The target was a Bro-N domain-containing protein from Desulfovibrio sp. An276, and the sequence shown may be only one domain of it. Bro-N domains occur in many proteins of phages and other DNA viruses.

Target sequence: MLAETVFTDDKQRKVRVFREDNLLLFVARDILSSLDFSQKAINNIGKSFSSVPEEWKRYRIIPTNSGRQTALLVSEAGMFYFLFRSNKPKALGFSKWVAHQVTHYTGADTSNGD

The site was mostly helical. F80, F84, L92, A99 and V102 gave it a greasy surface, with E76, R85 and K96 as charged points among them. Strand residues L23, L24 and R58 and loop residues such as N22, W56 and S75 lined one side.

The binder was an antibody Fv, with a heavy chain (HC) and a light chain (LC), each numbered sequentially from its first residue.

Starting binder, HC then LC: VH: QVQLVQSGAEVKKPGSSVKVSCKASGGTFSNYFISWVRQAPGQGLEWMGWINPYNGNTNYAQKFQGRVIITADESSNTAYMELNSLKSEDTAVYYCAKQSFIVDRTGDRLVLAISDIWGQGTMVTVSS VL: DIVLTQTPLSLPVSLGDQASISCRSSQSLSYRLGISFLHWYLQKPGQSPKLLIYKASDRASGVPDRFSGSGSGTDFTLKISRVEAEDLGVYFCSQGFFLLPETFGAGTKLELK

The two are predicted to dock like this:
């Protein structure tokens, strides 16, 4: 896990993103929070993402305000798969926002060789 | 093997509406998006919007926002595009297309809005 | 917002010629790891468009290897090494990333001299 980036806008959407080799890994808890899922669903993160294929999920130790914690992360495919099948009212707006972020993301300018 | 079959040609007067259907067979209808693209005679392709049949979410091109309504009926595997307040400039062939997600093995990325399967097209003529 | 400009708009050829079609984007279409979200379609007379090339250079299933795509950033090229009769029609470049608006170039008509 090389770096943390936070996708943020003025609409209170905030998603922590980690780069691992060629993968962008999105913090699953931040996805649920952005979509106004209940605290019960957030506390049961594995069940909330049970429909997402295992190949698109990772459990990693990440830094948090409370120290380093194990968190569920999802790849781009895992995140969009989850969002694309969501009935939450905010899912479409969030999906479009994240799609825009990832198409403009340069990985802190590590993509200098475009 | 997904196939898309569209409703037949229509002739409309200015100010009226048209609703074109797109019936899908093969695959699971809720697992892909249906996009709508039109082509005026002798002109290029113009994207109008897409629908996710799973949840009914849509995204419209800004040019058509407020005039286009895209819907889907999962029980009949049919998507619809309704265009209101028709003008002569809306004379075109209207296509539906299956929009695919391509996951790039290099990074587990969704990379593409590509239309790999197209309906046969529906000619809509708007004339007085 | 993204404008795709194709040149030429008409490309007369003889069968067996090489053909080269250019697509220029108003914004970079580069994404991470060298991926570009630029695609090519062929529309034969009286038919729906068909996907030829995606990610600038990857051939769609069933597309012969005489078709090749190249380019990055804002400048992209489609080449046909030896034009056959079934290659005639209009070629469109497009840009598209999942969930975002698509745009198309105006098209290049490949036609016999």
């Amino acid at each position: 896990m090389l770096a943390e980036t936070v996708f943020t806008d003025d609409k209170q959407r905030k998603v922590r993103v980690f780069r691992e080799d060629n993968l962008l890994l999105f913090v699953a808890r931040d996805i649920l929070s952005s979509l106004d899922f209940s605290q019960k669903a957030i506390n049961n993160i594995g069940k909330s993402f049970s429909s997402v294929p295992e190949e698109w999920k990772r459990y990693r130790i990440i830094p948090t305000n409370s120290g380093r914690q194990t968190a569920l992360l999802v790849s781009e495919a895992g995140m969009f798969y989850f969002l694309f099948r969501s009935n939450k009212p905010k899912a479409l707006g969030f999906s479009k926002w994240v799609a825009h972020q990832v198409t403009h993301y340069t990985g802190a300018d590590t993509s200098n060789g475009d | 093997q997904v196939q898309l079959v569209q409703s037949g040609a229509e002739v409309k007067k200015p100010g009226s509406s048209v609703k074109v259907s797109c019936k899908a067979s093969g695959g699971t209808f809720s697992n892909y998006f249906i996009s709508w693209v039109r082509q005026a005679p002798g002109q290029g392709l113009e994207w109008m919007g897409w629908i996710n049949p799973y949840n009914g979410n849509t995204n419209y091109a800004q040019k058509f926002q407020g005039r286009v309504i895209i819907t889907a009926d999962e029980s009949s595997n049919t998507a619809y595009m309704e265009l209101n307040s028709l003008k002569s400039e809306d004379t075109a062939v209207y296509y539906c297309a299956k929009q695919s997600f391509i996951v790039d093995r290099t990074g587990d990325r969704l990379v593409l809005a590509i239309s790999d399967i197209w309906g046969q097209g529906t000619m809509v003529t708007v004339s007085s | 917002d993204i404008v795709l400009t194709q040149t030429p708009l008409s490309l007369p050829v003889s069968l067996g010629d090489q053909a080269s079609i250019s697509c220029r984007s108003s914004q970079s279409l580069s994404y991470r790891l060298g991926i570009s979200f630029l695609h090519w379609y062929l529309q034969k007379p009286g038919q729906s468009p068909k996907l030829l090339i995606y990610k600038a250079s990857d051939r769609a299933s069933g597309v012969p290897d005489r078709f090749s795509g190249s380019g990055s950033g804002t400048d992209f090229t489609l080449k046909i090494s030896r034009v056959e009769a079934e290659d005639l029609g209009v070629y469109f470049c497009s840009q598209g990333f999942f969930l975002l608006p698509e745009t198309f170039g105006a098209g290049t008509k490949l036609e016999l001299k």

Structures and outcomes alike were computed, resting on a model's own scoring of the interface; nothing was measured. The starting design was the first reference, and each mutant was compared with the reference of the moment.

The first mutant carried HC Y54→H in CDR-H2 and HC G107→T in CDR-H3. Y54 lay against target R85, while G107 only brushed L23. Versus the reference, the pair was predicted to bind worse, so the reference stayed. H54 still rested on R85 and T107 touched N22 and L23 lightly, but LC R32 lost its salt bridge with E76. Losing that charge pairing may explain the drop.

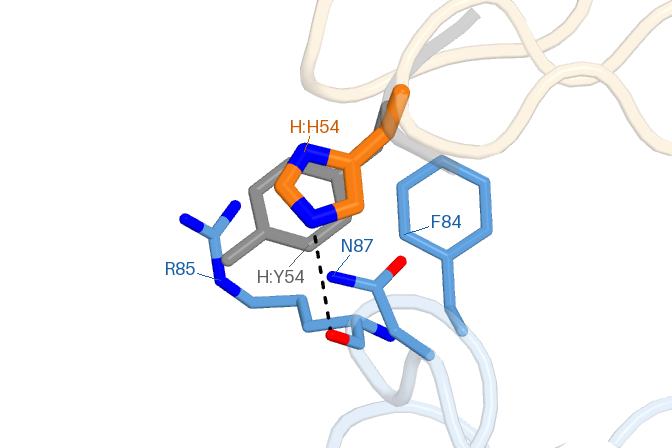
HC Y54→H near target F84, R85 and N87, with the old side chain in gray, the new one in orange and the target in blue. Only one of the repeated predictions is pictured each time, with dashes for its possible hydrogen bonds; some don't hold up in repeat predictions, and the text doesn't count them.

Next came HC D108→Q in CDR-H3 and LC Y31→S in CDR-L1. D108 sat against L23 and S75; Y31 hydrogen-bonded to E76 and lay on V102 and T103. With both changes applied, contact with the target was predicted to weaken, and the reference was kept. Q108 held its old neighbors and added hydrogen bonds to S75 and the backbone of E55. S31 kept only slight contact with V102 and Y105, probably because serine is too small to replace tyrosine there.

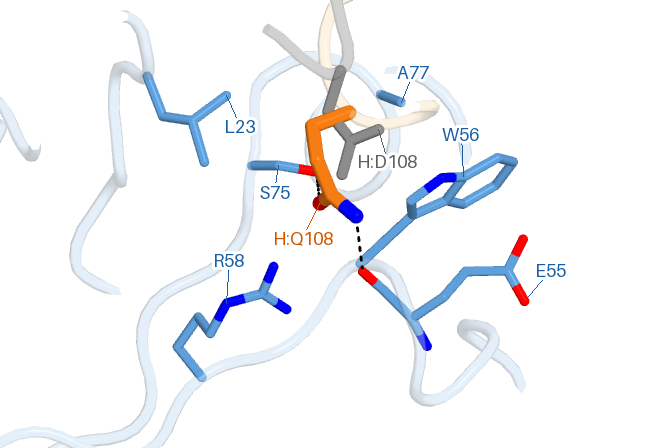
HC D108→Q beside target L23, E55, W56, R58, S75 and A77.

Another mutant combined HC V103→A and HC T106→V, both in CDR-H3. V103 made light contact with W56 and A77, and T106 had no steady partner. Under these changes the interface was predicted to become neither stronger nor weaker, to within a small margin, and they were not carried forward. A103 still touched A77 and V106 grazed L23. Neither position had much contact to lose, which probably accounts for the result.

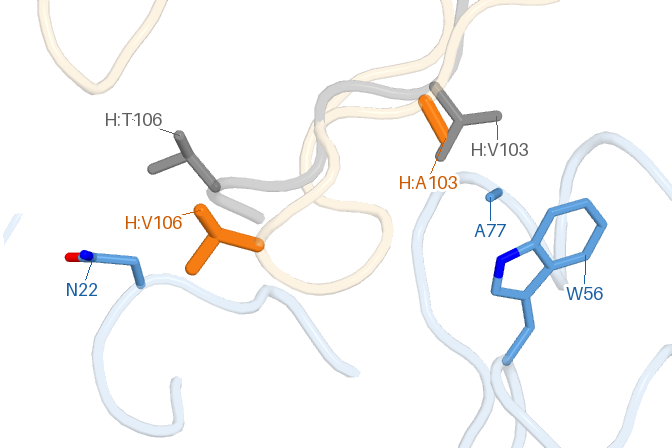
HC V103→A and T106→V near target N22, W56 and A77.

Then HC D108→G was combined with LC Y31→F and LC R32→F. D108 and Y31 had the contacts already described; R32 hydrogen-bonded to the backbone of N22, lay on L24 and Y105, and formed a salt bridge with E76. The trio was predicted to worsen binding, and the reference stood. F31 still covered V102, and F32 spread over R19, L24, Y105 and T106. Phenylalanine can neither hydrogen-bond through its side chain nor pair with E76's charge, a likely part of the loss.

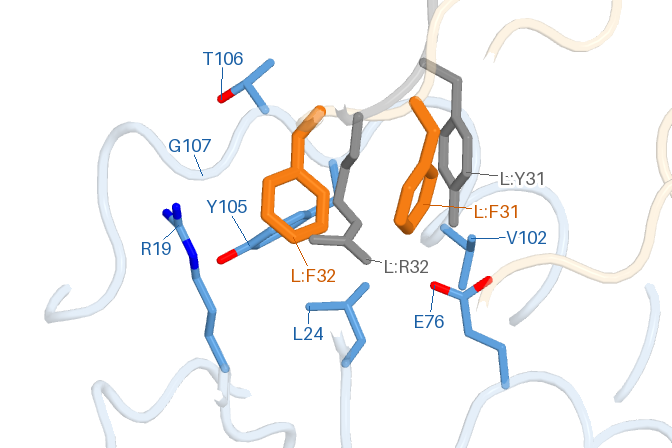
LC Y31→F and R32→F near target E76, L24, V102 and Y105.

HC D108→E was tried with LC F98→P in CDR-L3. D108 lay against L23 and S75, and F98 covered F80. With these changes, predicted affinity for the target increased, and the mutant became the new reference. E108 formed a salt bridge with R58, while its backbone hydrogen-bonded to S75; P98 moved to T103. Glutamate keeps aspartate's charge on a longer side chain, which may have helped it reach R58, though the two changes were not separated.

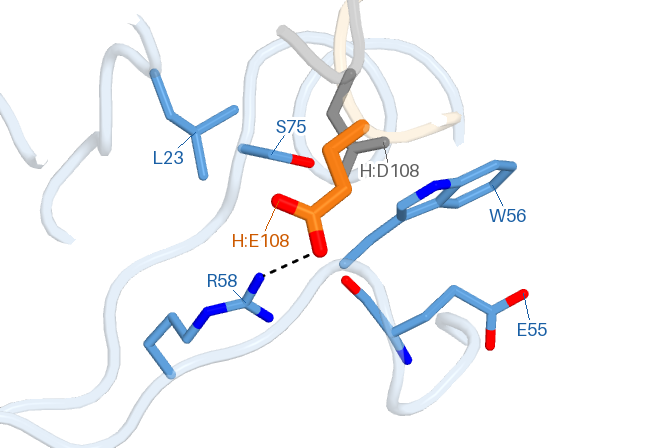
HC D108→E beside target L23, E55, W56, R58 and S75.

The following mutant held HC Y54→L and N57→Q, both in CDR-H2, and LC L33→S in CDR-L1. Y54 lay on R85, N57 on L92 and L33 on N22, with L33's backbone also hydrogen-bonded to D109. The swaps were predicted to leave a far weaker binder, and the reference was retained. The model could not place this complex reliably, so there were no dependable new contacts to explain the fall.

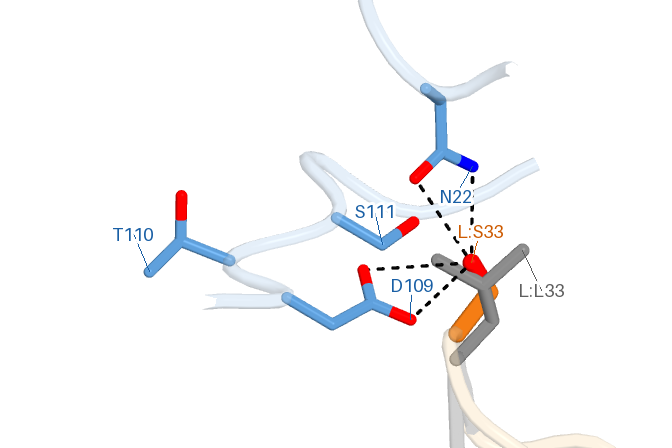
LC L33→S near target N22, D109, T110 and S111.

HC G107→R in CDR-H3 was paired with LC A60→F in CDR-L2. G107's backbone hydrogen-bonded to W56, and A60 touched nothing steadily. Versus the reference, this mutant was predicted to bind about equally well, and it was not adopted. R107 grazed N22, L23 and D114, while F60 stayed clear of the target. E108 gained contact with W56 and S75, but Y31 lost E76 and V102, and R32 lost N22. These gains and losses may roughly have canceled.

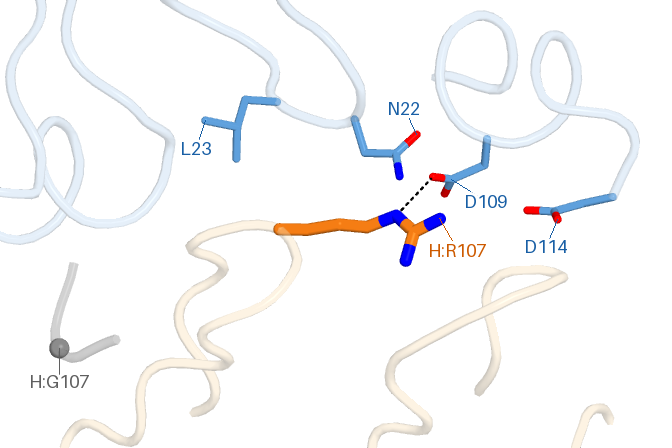
HC G107→R near target N22, L23, D109 and D114, with the old binder laid onto the new pose.

HC R109→H in CDR-H3 was joined by LC S30→D in CDR-L1 and LC F97→L in CDR-L3. R109 lightly touched N22, L23, E76 and A77; S30 grazed T103, and F97 lay on it. With all three applied, contact with the target was predicted to persist nearly unchanged, and the reference remained. H109 settled on L23, W56 and S75, D30 still grazed T103, and L97 still covered it. Most of the old surroundings were kept, consistent with the near tie.

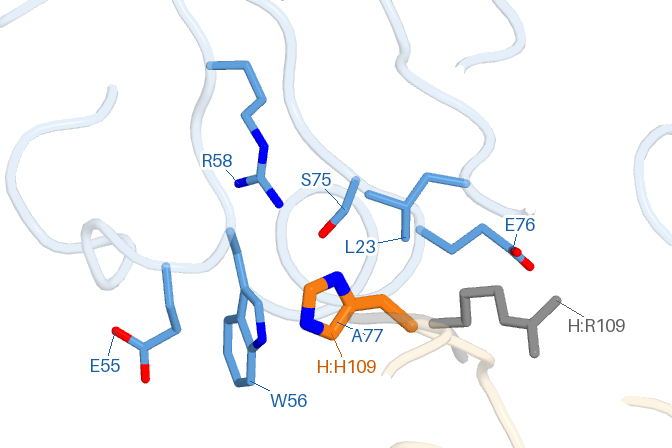
HC R109→H near target L23, W56, S75, E76 and A77.

HC N57→M in CDR-H2 was combined with HC T106→R and R109→S in CDR-H3. N57 lay on L92, T106 had no steady contact, and R109 touched its neighbors only lightly. Under these changes the interface was predicted to become stronger, and the mutant became the reference. M57 covered both F84 and L92, R106 grazed N22, and S109 hydrogen-bonded to E76. Methionine's larger hydrophobic side chain plausibly suited that greasy patch, but the three changes arrived together.

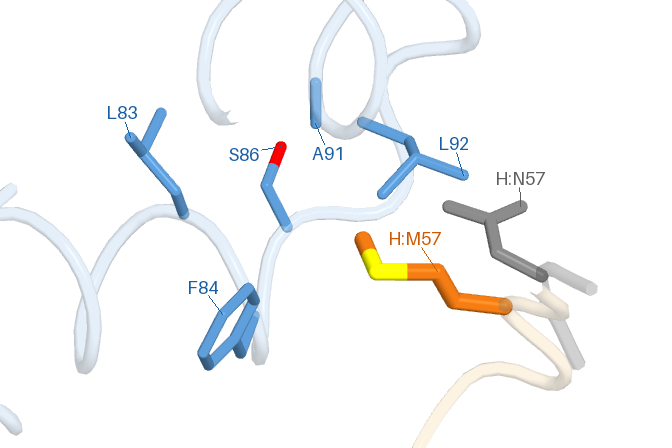
HC N57→M near target L83, F84, S86, A91 and L92.

The next mutant brought HC F33→E in CDR-H1, HC Y54→R in CDR-H2 and LC Y31→L in CDR-L1. F33 lay on F84, Y54 on R85, and Y31 on V102 and T103 with a hydrogen bond to E76. This set was predicted to worsen binding greatly, and the reference was kept. The model gave no trustworthy placement, so the new contacts could not be read. Charge against F84 and a second arginine near R85 would both be expected to fit poorly.

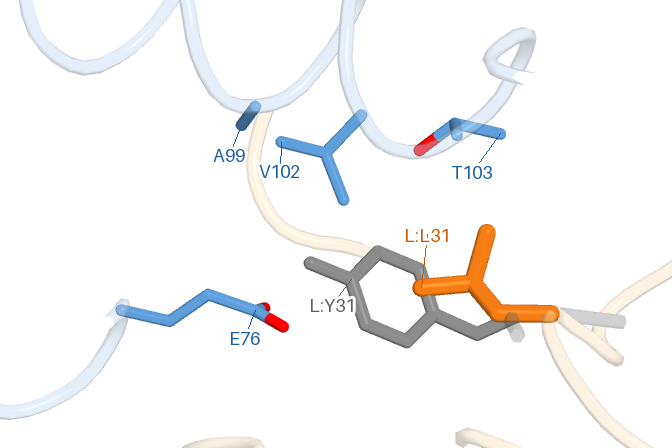
LC Y31→L near target E76, A99, V102 and T103, with the mutant laid onto the earlier design's pose.

HC S115→I, late in CDR-H3, was tried with LC F97→L in CDR-L3. S115 had no steady target contact, and F97 lay on T103. With these changes, affinity was predicted to increase, and the mutant became the reference. I115 still had no steady contact, and L97 touched T103 only lightly. The contacts do not explain the gain.

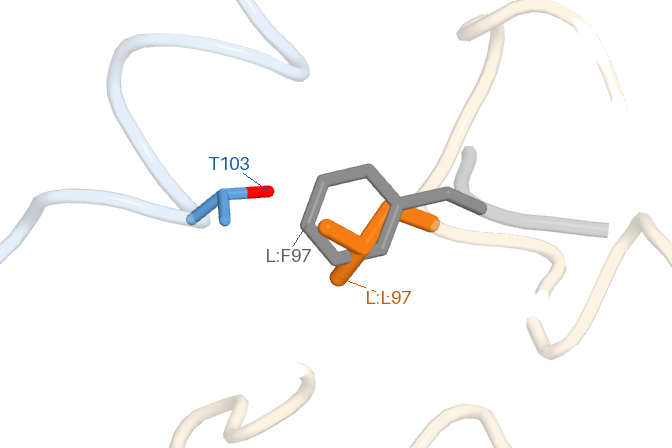
LC F97→L beside target T103.

HC F101→H and R106→Y in CDR-H3 were joined by LC L97→Y in CDR-L3. F101 covered F84, R106 hydrogen-bonded to the backbone of G113, and L97 grazed T103. The swaps were predicted to leave a weaker binder, and the reference held. H101 stayed on F84 and Y97 hydrogen-bonded to T103 and H104, but Y106 had no steady contact and E108 lost its salt bridge with R58. The lost polar contacts probably outweighed those gained.

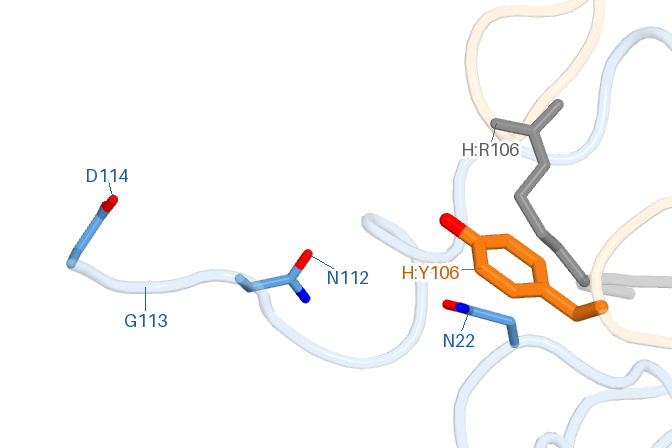
HC R106→Y near target N22, N112, G113 and D114.

HC S30→D and F33→Y in CDR-H1 came with HC Y54→F in CDR-H2. S30 grazed R85, F33 lay on F84, and Y54 on R85. Versus the reference, the trio was predicted to bind worse, and it was dropped. All three new residues kept those partners, and N52 gained packing against F84. However, M57 and LC L99 both came away from F84, so lost hydrophobic cover there is a possible reason.

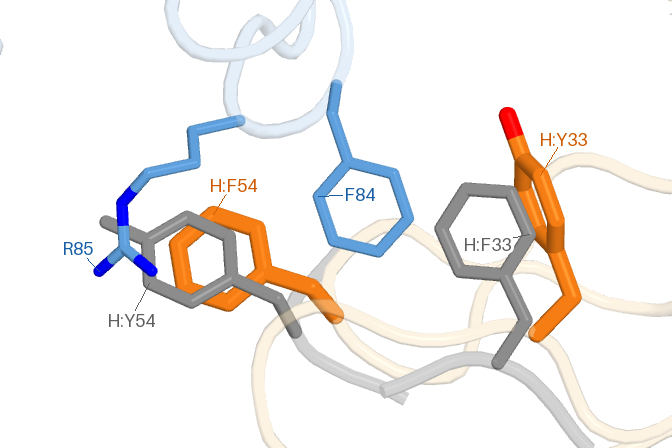
HC F33→Y and Y54→F near target F84 and R85.

HC Y54→K in CDR-H2 was tested with LC G34→M in CDR-L1. Y54 lay on R85, and G34 had no steady contact. With both applied, contact with the target was predicted to weaken, and the reference was unchanged. K54 still lay along R85, M34 reached nothing, and LC L99 gained A99. Two positive charges close together probably repelled each other.

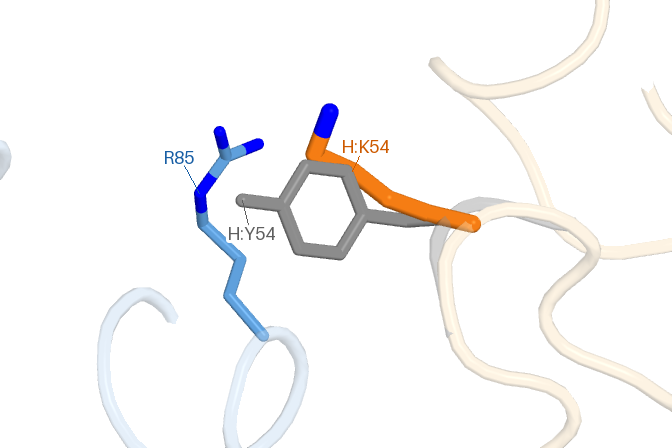
HC Y54→K beside target R85.

HC L112→F in CDR-H3 was paired with LC S30→H in CDR-L1. L112 covered F84, and S30 grazed T103. Under these changes the interface was predicted to be neither clearly stronger nor weaker, and they were not carried forward. F112 lost steady contact, H30 still grazed T103, and E108 lost L23, W56 and its salt bridge with R58. HC I102 newly covered W56, A77 and F80, which may have offset those losses.

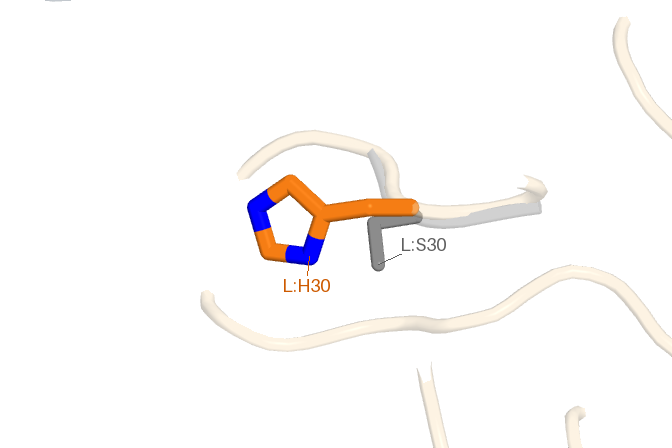
LC S30→H, with no target residue close enough to be drawn.

HC F33→E in CDR-H1 was combined with HC T58→K in CDR-H2. F33 lay on F84, and T58 grazed L92. The pair was predicted to worsen binding greatly, and the reference stayed in place. E33 only skimmed F84, K58 had no steady contact, and W50 and M57 both lost L92. A charged side chain is a poor match for F84's aromatic ring, a likely contributor.

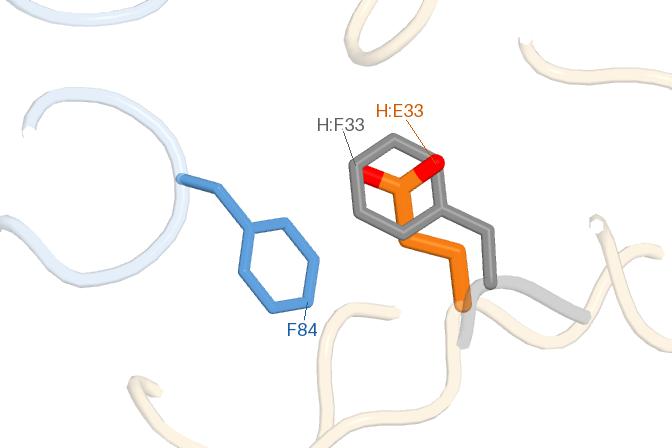
HC F33→E beside target F84.

The reference left standing, the mutant that introduced HC S115→I and LC F97→L, was the best design overall. It was predicted to bind far more strongly than the starting design, and the model placed its interface with confidence.

Final binder, HC then LC: VH: QVQLVQSGAEVKKPGSSVKVSCKASGGTFSNYFISWVRQAPGQGLEWMGWINPYNGMTNYAQKFQGRVIITADESSNTAYMELNSLKSEDTAVYYCAKQSFIVDRRGESLVLAIIDIWGQGTMVTVSS VL: DIVLTQTPLSLPVSLGDQASISCRSSQSLSYRLGISFLHWYLQKPGQSPKLLIYKASDRASGVPDRFSGSGSGTDFTLKISRVEAEDLGVYFCSQGLPLLPETFGAGTKLELK

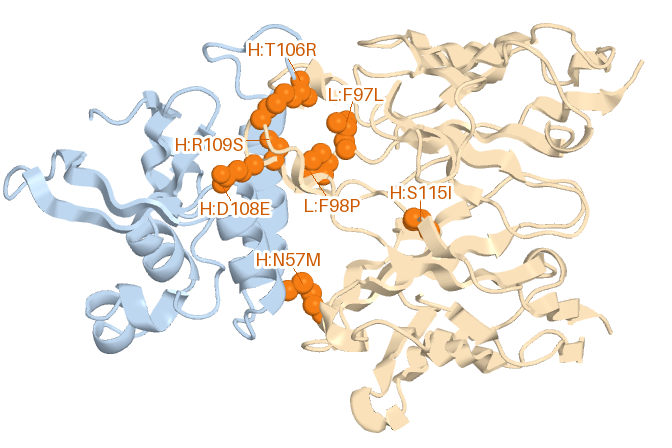
The whole final complex, with the target in pale blue, the binder in pale orange and the side chains that differ from the start as orange spheres.

Taken together, the predictions favored a binder that covered F84 and L92 with hydrophobic side chains and met the charges around them with suitable partners. In the final model HC F33, F101, L110 and L112 gathered on F84, M57 bridged F84 and L92, and W50 covered L92. At 33, an aromatic was favored: both mutants with glutamate fell far, and the one with tyrosine fell less, though always alongside other changes.

HC Y54 was best left as tyrosine beside R85. Histidine, leucine, arginine, phenylalanine and lysine all came in mutants predicted to be worse, none tested alone. Lysine and arginine add like charge, but phenylalanine and histidine kept the contact, so packing alone does not explain the preference.

At HC 108, glutamate was favored, facing R58 and S75; glutamine and glycine appeared in weaker mutants. Its salt bridge was not decisive, since one near-tie lost it. Near E76, the final design used HC S109, LC Y31 and LC R32 for polar or charged contacts. Replacing Y31 with serine, phenylalanine or leucine always accompanied a predicted loss, again with other changes present.

Some positions were more tolerant. HC V103→A and LC A60→F came in near-ties, and leucine at LC 97 appeared in one near-tie and one gain. The main things to avoid were a charged residue against F84, added positive charge beside R85, and the loss of polar partners for E76.